User: The target is a putative PadR family transcriptional regulator from Actinomycetes.

Target sequence: MADQTWPGDWLRGPLVLAVMRILLDGPTYGYAIGTRLEEAGLGSIKGGTLYPLLSRLDASGLVVTQWEQGEGGPGRKYFELTPEGRADFAARSAQWCEFARLTTTFIGEAGS

Starting antibody Fv, numbered sequentially along each chain: VH: EVQLVESGGGLVQPGGSLRLSCAASGFTYTIDYVHWVRQAPGKGLEWVAAISRSRGTTYYADSVKGRFTISADTSKNTAYLQMNSLRAEDTAVYYCSRYIPDKNSLVWGQGTLVTVSS VL: DIQMTQSPSSLSASVGDRVTITCRASQDNVYSVAWYQQKPGKAPKLLIYSTDRLQSGVPSRFSGSRSGTDFTLTISSLQPEDFATYYCQQRDGLTYTFGQGTKVEIK

Predicted structure:
């Protein structure tokens, strides 16, 4: 499989939607989110990008951090969409998909 | 490895009550999301109820709402399904299951049979 | 309410056959499904999660895919241990919806 590296400017907008899309599948932890993003072809997203994004979603009430307590050891935290987060994703993903469709069509006209 | 063991099934008359238990064992972490799923004889799977232990929220299928109550005892890592006003159509094998956060799927216990019959 | 409609409800097949089972979501907001195998008297066993990801220990002859609202489980070469009932499952928040099941029988 060829390595895919996208311009950082291209990911800025849709990365938050991709993270929320992964969380629609259910609560999960940051490592698993990173793995899912890489498998989706969005590249290797560093923790220095992913965790601040998750923190901002938490601060906005779109995601909550939950703890799974370990027996006698450290727990692990996982992230979950709130009802507000699911509603926000539905609205913003619809807008993004329409924007991407229009942009792709317009750009492709120039290349034909 | 987490194992889920259901208990409390049996024969009960219509209008009666039963309490099912789901104990987790062999776990490294406490279970947060617990589900009950049932299967009537010769029929498919029907989700019944869920609880988020950390958030204290409960969810029910319309077919059981108002009659069944899901709860959890955090000190025992055990969940319960209190079934009241039982009807013949509640006859089923009841499975306890745990949501696996990174797989959007369920790990299942062995099931316990509830029979509602005169 | 989201409904998951499986087809066929049953099928007969021989060892070595390619088997395809489809689960159709009633709404376009179903993004992924899990697939379970169940043998008589046993609890369901996870085969595929997140639409196309193979559960550990499940043979590679099982695969999953999506096209629009249609989700597909494929068994590329049916084996004797694969005669069972198969269910798809989707999640909407903490509520789950199962397909009605597809029984795969020996021809």
């Amino acid at each position: 499989m060829a390595d895919q590296t996208w311009p950082g400017d291209w990911l800025r907008g849709p990365l938050v939607l991709a993270v929320m899309r992964i969380l629609l599948d259910g609560p999960t932890y940051g490592y698993a989110i990173g793995t899912r993003l890489e498998e989706a072809g969005l590249g290797s997203i560093k923790g220095g990008t992913l965790y601040p994004l998750l923190s901002r979603l938490d601060a906005s009430g779109l995601v909550v951090t939950q703890w799974e307590q370990g027996e006698g050891g450290p727990g692990r935290k996982y992230f979950e969409l709130t009802p507000e987060g699911r509603a926000d994703f539905a609205a913003r993903s619809a807008q993004w998909c329409e924007f991407a469709r229009l942009t792709t069509t317009f750009i492709g006209e120039a290349g034909s | 490895e987490v194992q889920l063991v259901e208990s409390g099934g049996g024969l009960v008359q219509p209008g009666g009550s039963l309490r099912l238990s789901c104990a987790a064992s062999g776990f490294t972490y406490t279970i947060d999301y617990v589900h009950w799923v049932r299967q009537a004889p010769g029929k498919g799977l029907e989700w019944v109820a869920a609880i988020s232990r950390s958030r204290g929220t409960t969810y029910y299928a319309d077919s059981v709402k108002g009659r069944f109550t899901i709860s959890a005892d955090t000190s025992k890592n055990t969940a319960y399904l209190q079934m009241n006003s039982l009807r013949a159509e509640d006859t089923a094998v009841y499975y306890c299951s745990r949501y696996i956060p990174d797989k959007n799927s369920l790990v299942w216990g062995q099931g316990t049979l509830v029979t509602v019959s005169s | 309410d989201i409904q998951m409609t499986q087809s066929p409800s049953s099928l007969s097949a021989s060892v070595g056959d390619r088997v395809t089972i489809t689960c159709r979501a009633s709404q376009d907001n179903v993004y992924s499904v899990a697939w379970y195998q169940q043998k008589p008297g046993k609890a369901p066993k996870l085969l595929i999660y997140s639409t196309d990801r193979l559960q550990s220990g499940v043979p590679s002859r099982f695969s999953g895919s999506r096209s629009g609202t249609d989700f597909t489980l494929t068994i590329s070469s049916l084996q004797p241990e694969d005669f069972a009932t198969y269910y798809c499952q989707q999640r909407d928040g903490l509520t789950y919806t199962f397909g009605q099941g597809t029984k795969v029988e020996i021809k």

Model: All structures and outcomes here are computed predictions rather than measurements, so real binding may differ.

User: What does light G93Y do? The glycine only grazes target Arg86.

Model: This design is superior to the start by the score and becomes the running best. Light Tyr93 rests against target Glu80, Thr82 and Pro83. The added surface probably outweighs the loss of backbone hydrogen bonds from heavy Thr28 and Thr30.

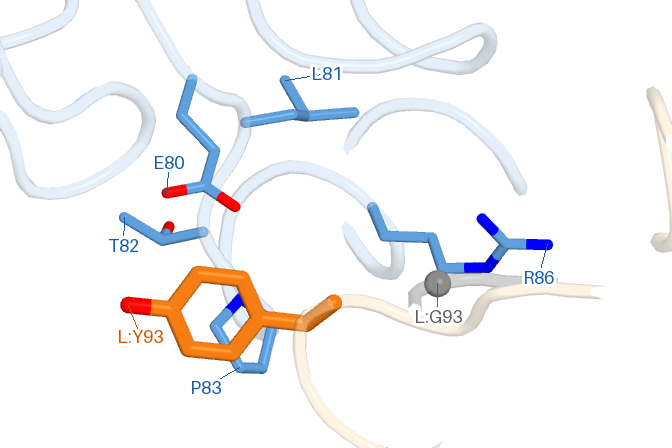
Light G93Y, with the old residue gray, the new one orange, and target residues including Glu80, Thr82 and Pro83 blue. The close-ups each come from a single predicted structure, whose polar contacts are dashed; only those that persist from model to model count as bonds in the text.

User: And heavy R98I/light Y31F? Heavy Arg98 has no stable target contact, while light Tyr31 lies against target Arg21, Leu24 and Phe89.

Model: The pair is inferior by the score and is dropped. No reliable pose emerges, so contacts cannot explain the result, and neither change can be singled out.

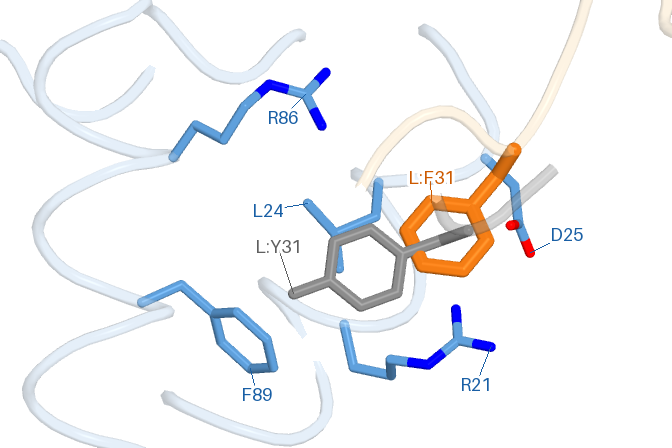
Light Y31F near target Arg21, Leu24 and Phe89.

User: What about heavy T30K? In the running best, the threonine touches nothing on the target consistently.

Model: By the score it is inferior, so threonine stays. Lysine finds no lasting partner either, leaving the decline unexplained.

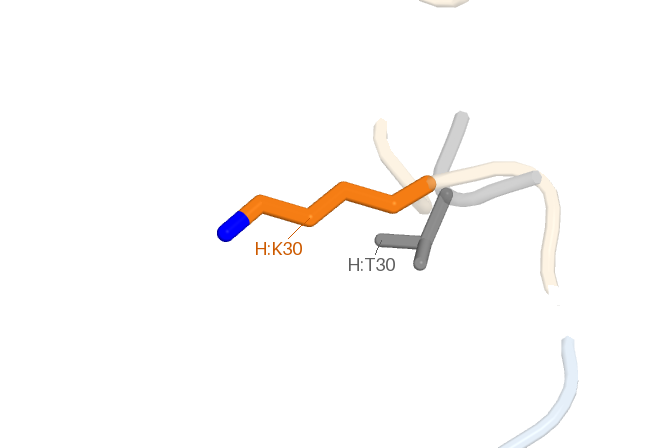
Heavy T30K, with no target residue close enough to draw.

User: Light Asn29 makes a backbone hydrogen bond to target Arg86. How does light N29E fare?

Model: It comes out inferior by the score and is discarded. The predicted placement is too uncertain to show what the glutamate does.

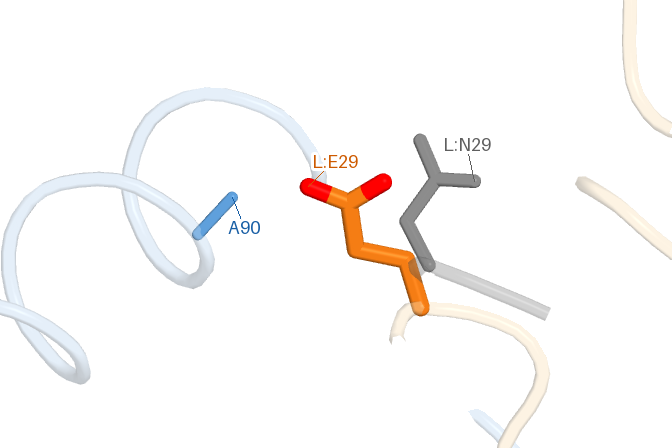
Light N29E beside target Ala90.

User: Heavy D102S replaces an aspartate that hydrogen-bonds to target Tyr78. What happens?

Model: The design is about level by the score, and the running best stands. The pose shifts, with serine hydrogen-bonding to target Glu68 and touching Tyr78. Heavy Tyr33 meanwhile loses its bonds to target Gln66 and Glu80, so gains and losses may cancel.

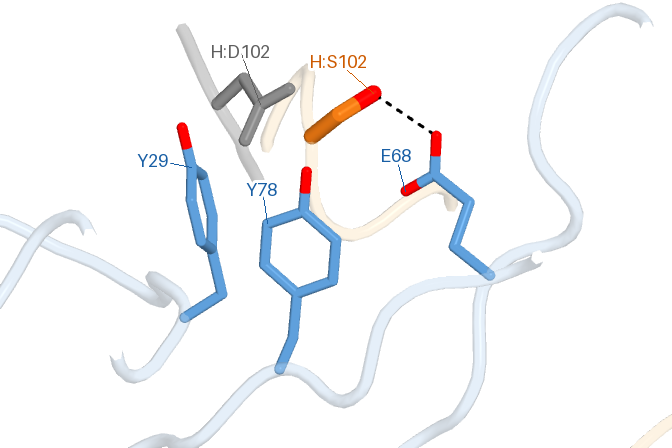
Heavy D102S with target Tyr29, Glu68 and Tyr78.

User: What about heavy S54A/N104F? Ser54 just brushes target Gln66, and Asn104 sits against target Asp25, hydrogen-bonding to its backbone.

Model: Together they are superior by the score, and both carry forward. Heavy Ala54 still only brushes Gln66, while Phe104 spreads over target Asp25, Gly26 and Thr28. Heavy Arg55 also gains a salt bridge to target Glu80. A broad ring may suit this target loop, though neither change is tested alone.

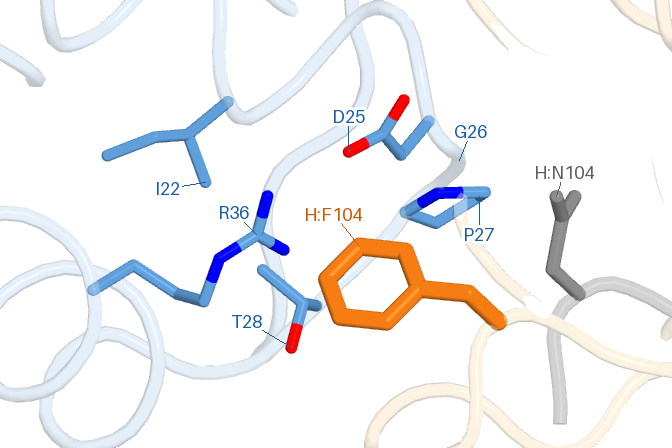
Heavy N104F with target Asp25, Gly26 and Thr28.

User: Light Tyr49, in the framework, has no consistent target contact. What comes of light Y49W?

Model: The score rates it superior, making it the running best. Tryptophan lies against target Arg36, plausibly because its larger ring reaches farther and suits arginine's flat, charged group. Elsewhere, heavy Tyr29 and Tyr33 gain hydrogen bonds to target Arg76 and Tyr78, respectively.

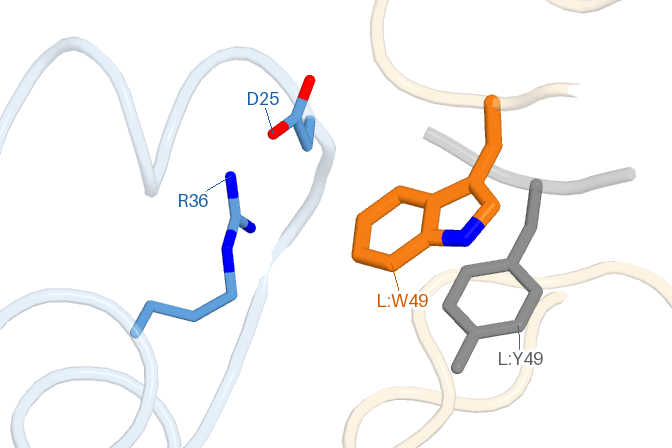
Light Y49W near target Asp25 and Arg36.

User: How does heavy T30K do on this background? The threonine now shares a backbone-to-backbone hydrogen bond with target Gln69.

Model: Here it is roughly tied by the score and is not adopted. Lysine keeps that bond, touches Gln69 and forms a salt bridge with target Glu71. The cost of ordering and dehydrating a flexible, charged side chain may offset these additions.

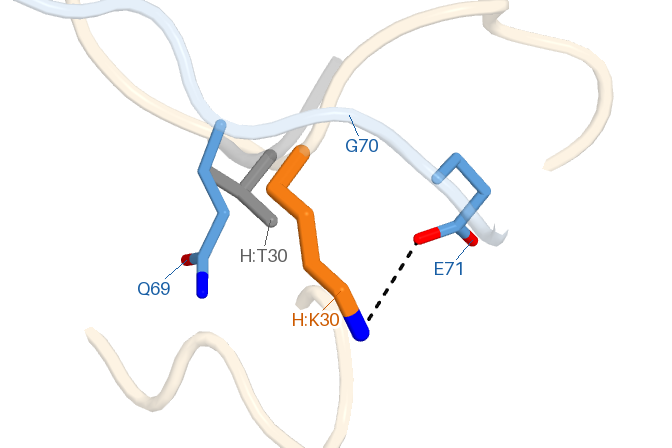
Heavy T30K beside target Gln69, Gly70 and Glu71.

User: And heavy Y29N/T30K? Heavy Tyr29 contacts target Glu68, Gly70 and Arg76, hydrogen-bonding to the arginine, and Thr30 has its backbone bond to target Gln69.

Model: The score is essentially unchanged, so the running best stays. Heavy Asn29 touches and hydrogen-bonds to target Glu68, while Lys30 rests on Gln69 and retains the backbone bond. Heavy Arg55 loses its salt bridge, and light Ser50 its bond to target Arg21. Backbone pairing may make this heavy loop tolerant of different side chains.

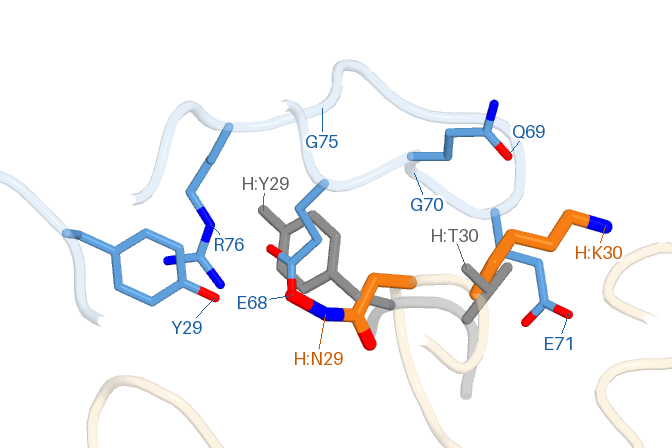
Heavy Y29N/T30K with target Glu68, Gln69 and Arg76.

User: What does light W49F do, given that the tryptophan leans on target Arg36?

Model: It is inferior by the score, and tryptophan remains. Phenylalanine makes no stable contact, heavy Phe104 loses touch with target Arg36, and light Ser50 loses its bond to target Arg21. Like tyrosine's, this single ring seems too small.

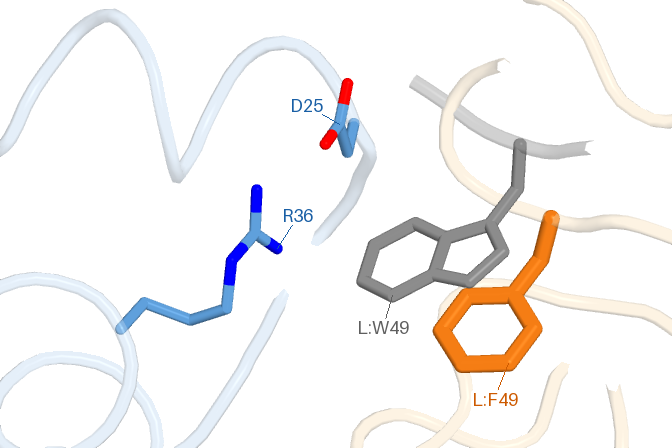
Light W49F near target Asp25 and Arg36.

User: Heavy Tyr99 covers target Gly26 and Pro27 and hydrogen-bonds to the proline's backbone. What about heavy Y99V?

Model: That design is far inferior by the score and is set aside. Valine keeps only the Pro27 contact, and heavy Thr28 and Tyr29 lose their bonds to target Glu71 and Arg76. Tyrosine's ring and hydroxyl probably anchor the target loop in a way a short, nonpolar side chain cannot.

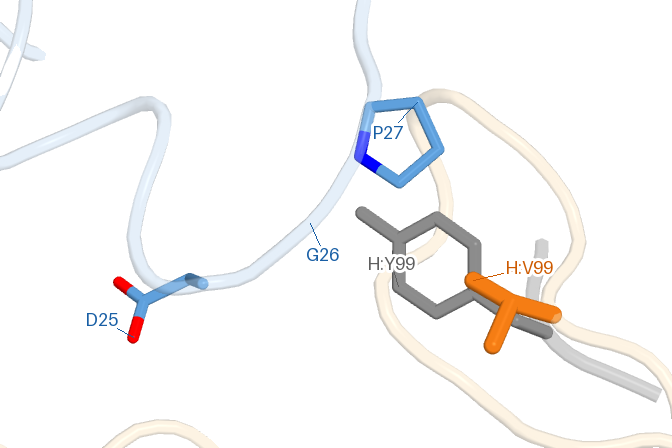
Heavy Y99V with target Asp25, Gly26 and Pro27.

User: How about light W49K, again replacing the ring against target Arg36?

Model: Lysine proves inferior by the score and is not kept. It has no steady partner, and the bond from light Ser50 to target Arg21 disappears. Since uncharged tyrosine and phenylalanine also trail tryptophan, losing the large ring is a likelier explanation than repulsion alone.

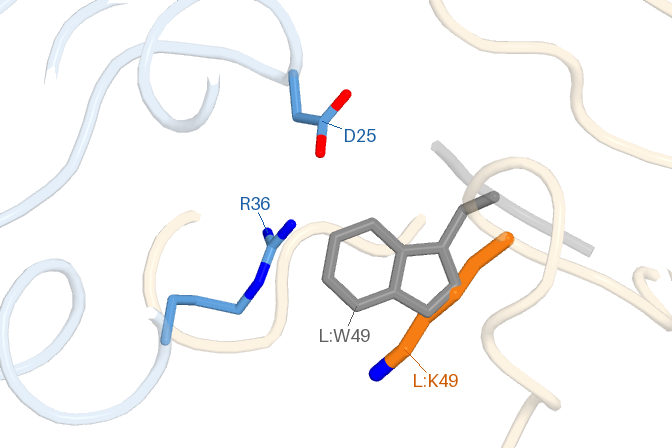
Light W49K near target Asp25 and Arg36.

User: What happens with light S32F/T51K? Ser32 hydrogen-bonds to target Asp25, and Thr51 scarcely reaches target Arg21.

Model: By the score the pair is far inferior, and both are dropped. Light Phe32 contacts target Arg36 but gives up the Asp25 bond, and Lys51 holds nothing. Light Tyr31 also loses its backbone bond to target Arg21. Bulk in a polar site may be responsible, but the two effects cannot be separated.

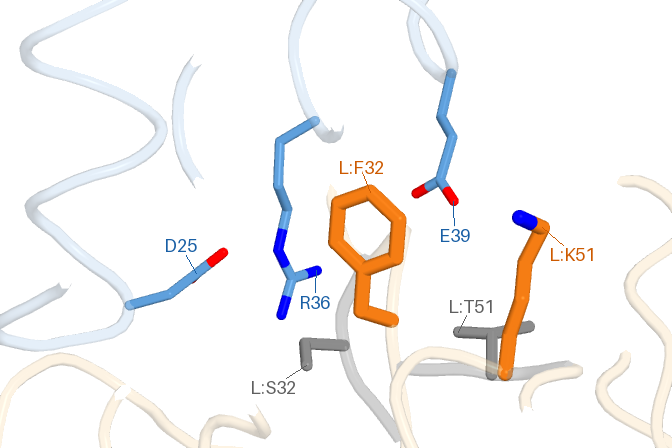
Light S32F/T51K, with the old binder overlaid on the new pose, near target Asp25, Arg36 and Glu39.

User: Light Ser50 hydrogen-bonds to target Arg21 and Asp25. How does light S50P compare?

Model: It ranks inferior by the score, so serine stays. Proline touches Asp25 but makes neither bond, and light Trp49 and Arg53 both lose their packing against target Arg36. The missing hydroxyl and a constrained backbone could each contribute.

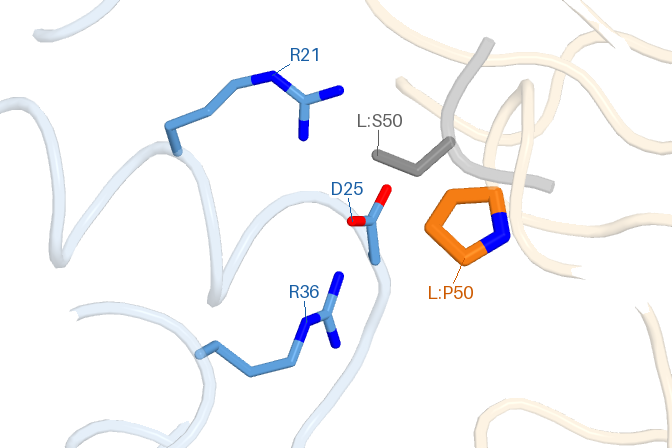
Light S50P with target Arg21, Asp25 and Arg36.

User: And light R53K? The arginine lies against target Arg36, despite their like charges, and forms a salt bridge with target Glu39.

Model: The result is inferior by the score, leaving the running best in place. Lysine hardly meets Arg36 and lacks the bridge. Positive charge alone appears insufficient, with arginine's reach and flat end probably mattering.

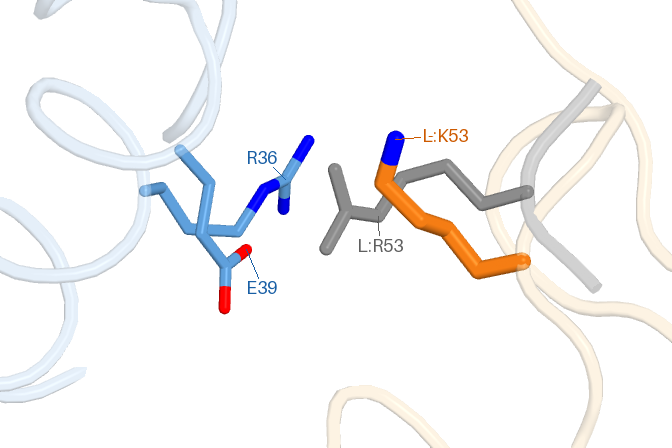
Light R53K beside target Arg36 and Glu39.

User: Which design is best overall?

Model: The one carrying heavy S54A/N104F and light Y49W/G93Y. It is far superior to the start by the score, and its interface is predicted with confidence.

Its sequence: VH: EVQLVESGGGLVQPGGSLRLSCAASGFTYTIDYVHWVRQAPGKGLEWVAAISRARGTTYYADSVKGRFTISADTSKNTAYLQMNSLRAEDTAVYYCSRYIPDKFSLVWGQGTLVTVSS VL: DIQMTQSPSSLSASVGDRVTITCRASQDNVYSVAWYQQKPGKAPKLLIWSTDRLQSGVPSRFSGSRSGTDFTLTISSLQPEDFATYYCQQRDYLTYTFGQGTKVEIK

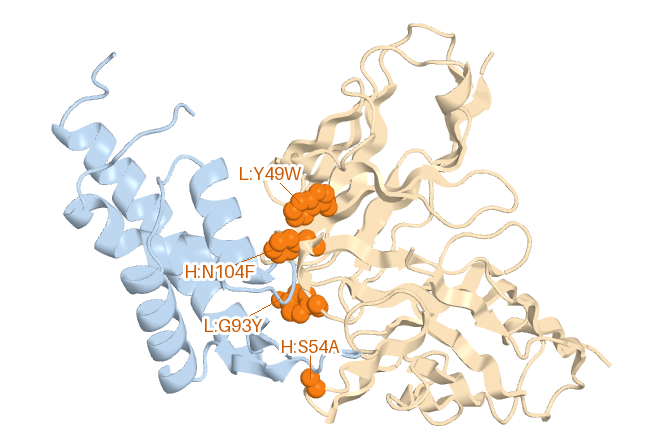
The whole final complex, with the target pale blue, the binder pale orange and the changed side chains as orange spheres.

User: What does this target want from a binder?

Model: The predictions favor aromatic side chains around the target's Asp25 to Thr28 loop and Arg36: tyrosine at heavy 99, tryptophan at light 49 and phenylalanine at heavy 104, the last supported only alongside heavy Ala54. They also favor tyrosine over glycine at light 93, where it finally rests on target Arg86.

Nearby, they prefer small hydrogen-bonding serines at light 32 and 50, facing target Asp25, and arginine at light 53, reaching target Glu39. Heavy Asp32, Tyr33 and Arg55 supply modelled polar contacts around target Tyr78 and Glu80, while heavy 28 and 30 pair with the target backbone.

The predictions argue against valine at heavy 99, smaller side chains at light 49, proline at light 50, lysine at light 53, glutamate at light 29, and the pairs light S32F/T51K and heavy R98I/light Y31F. Lysine at heavy 30 brings no predicted benefit, even when it adds a salt bridge.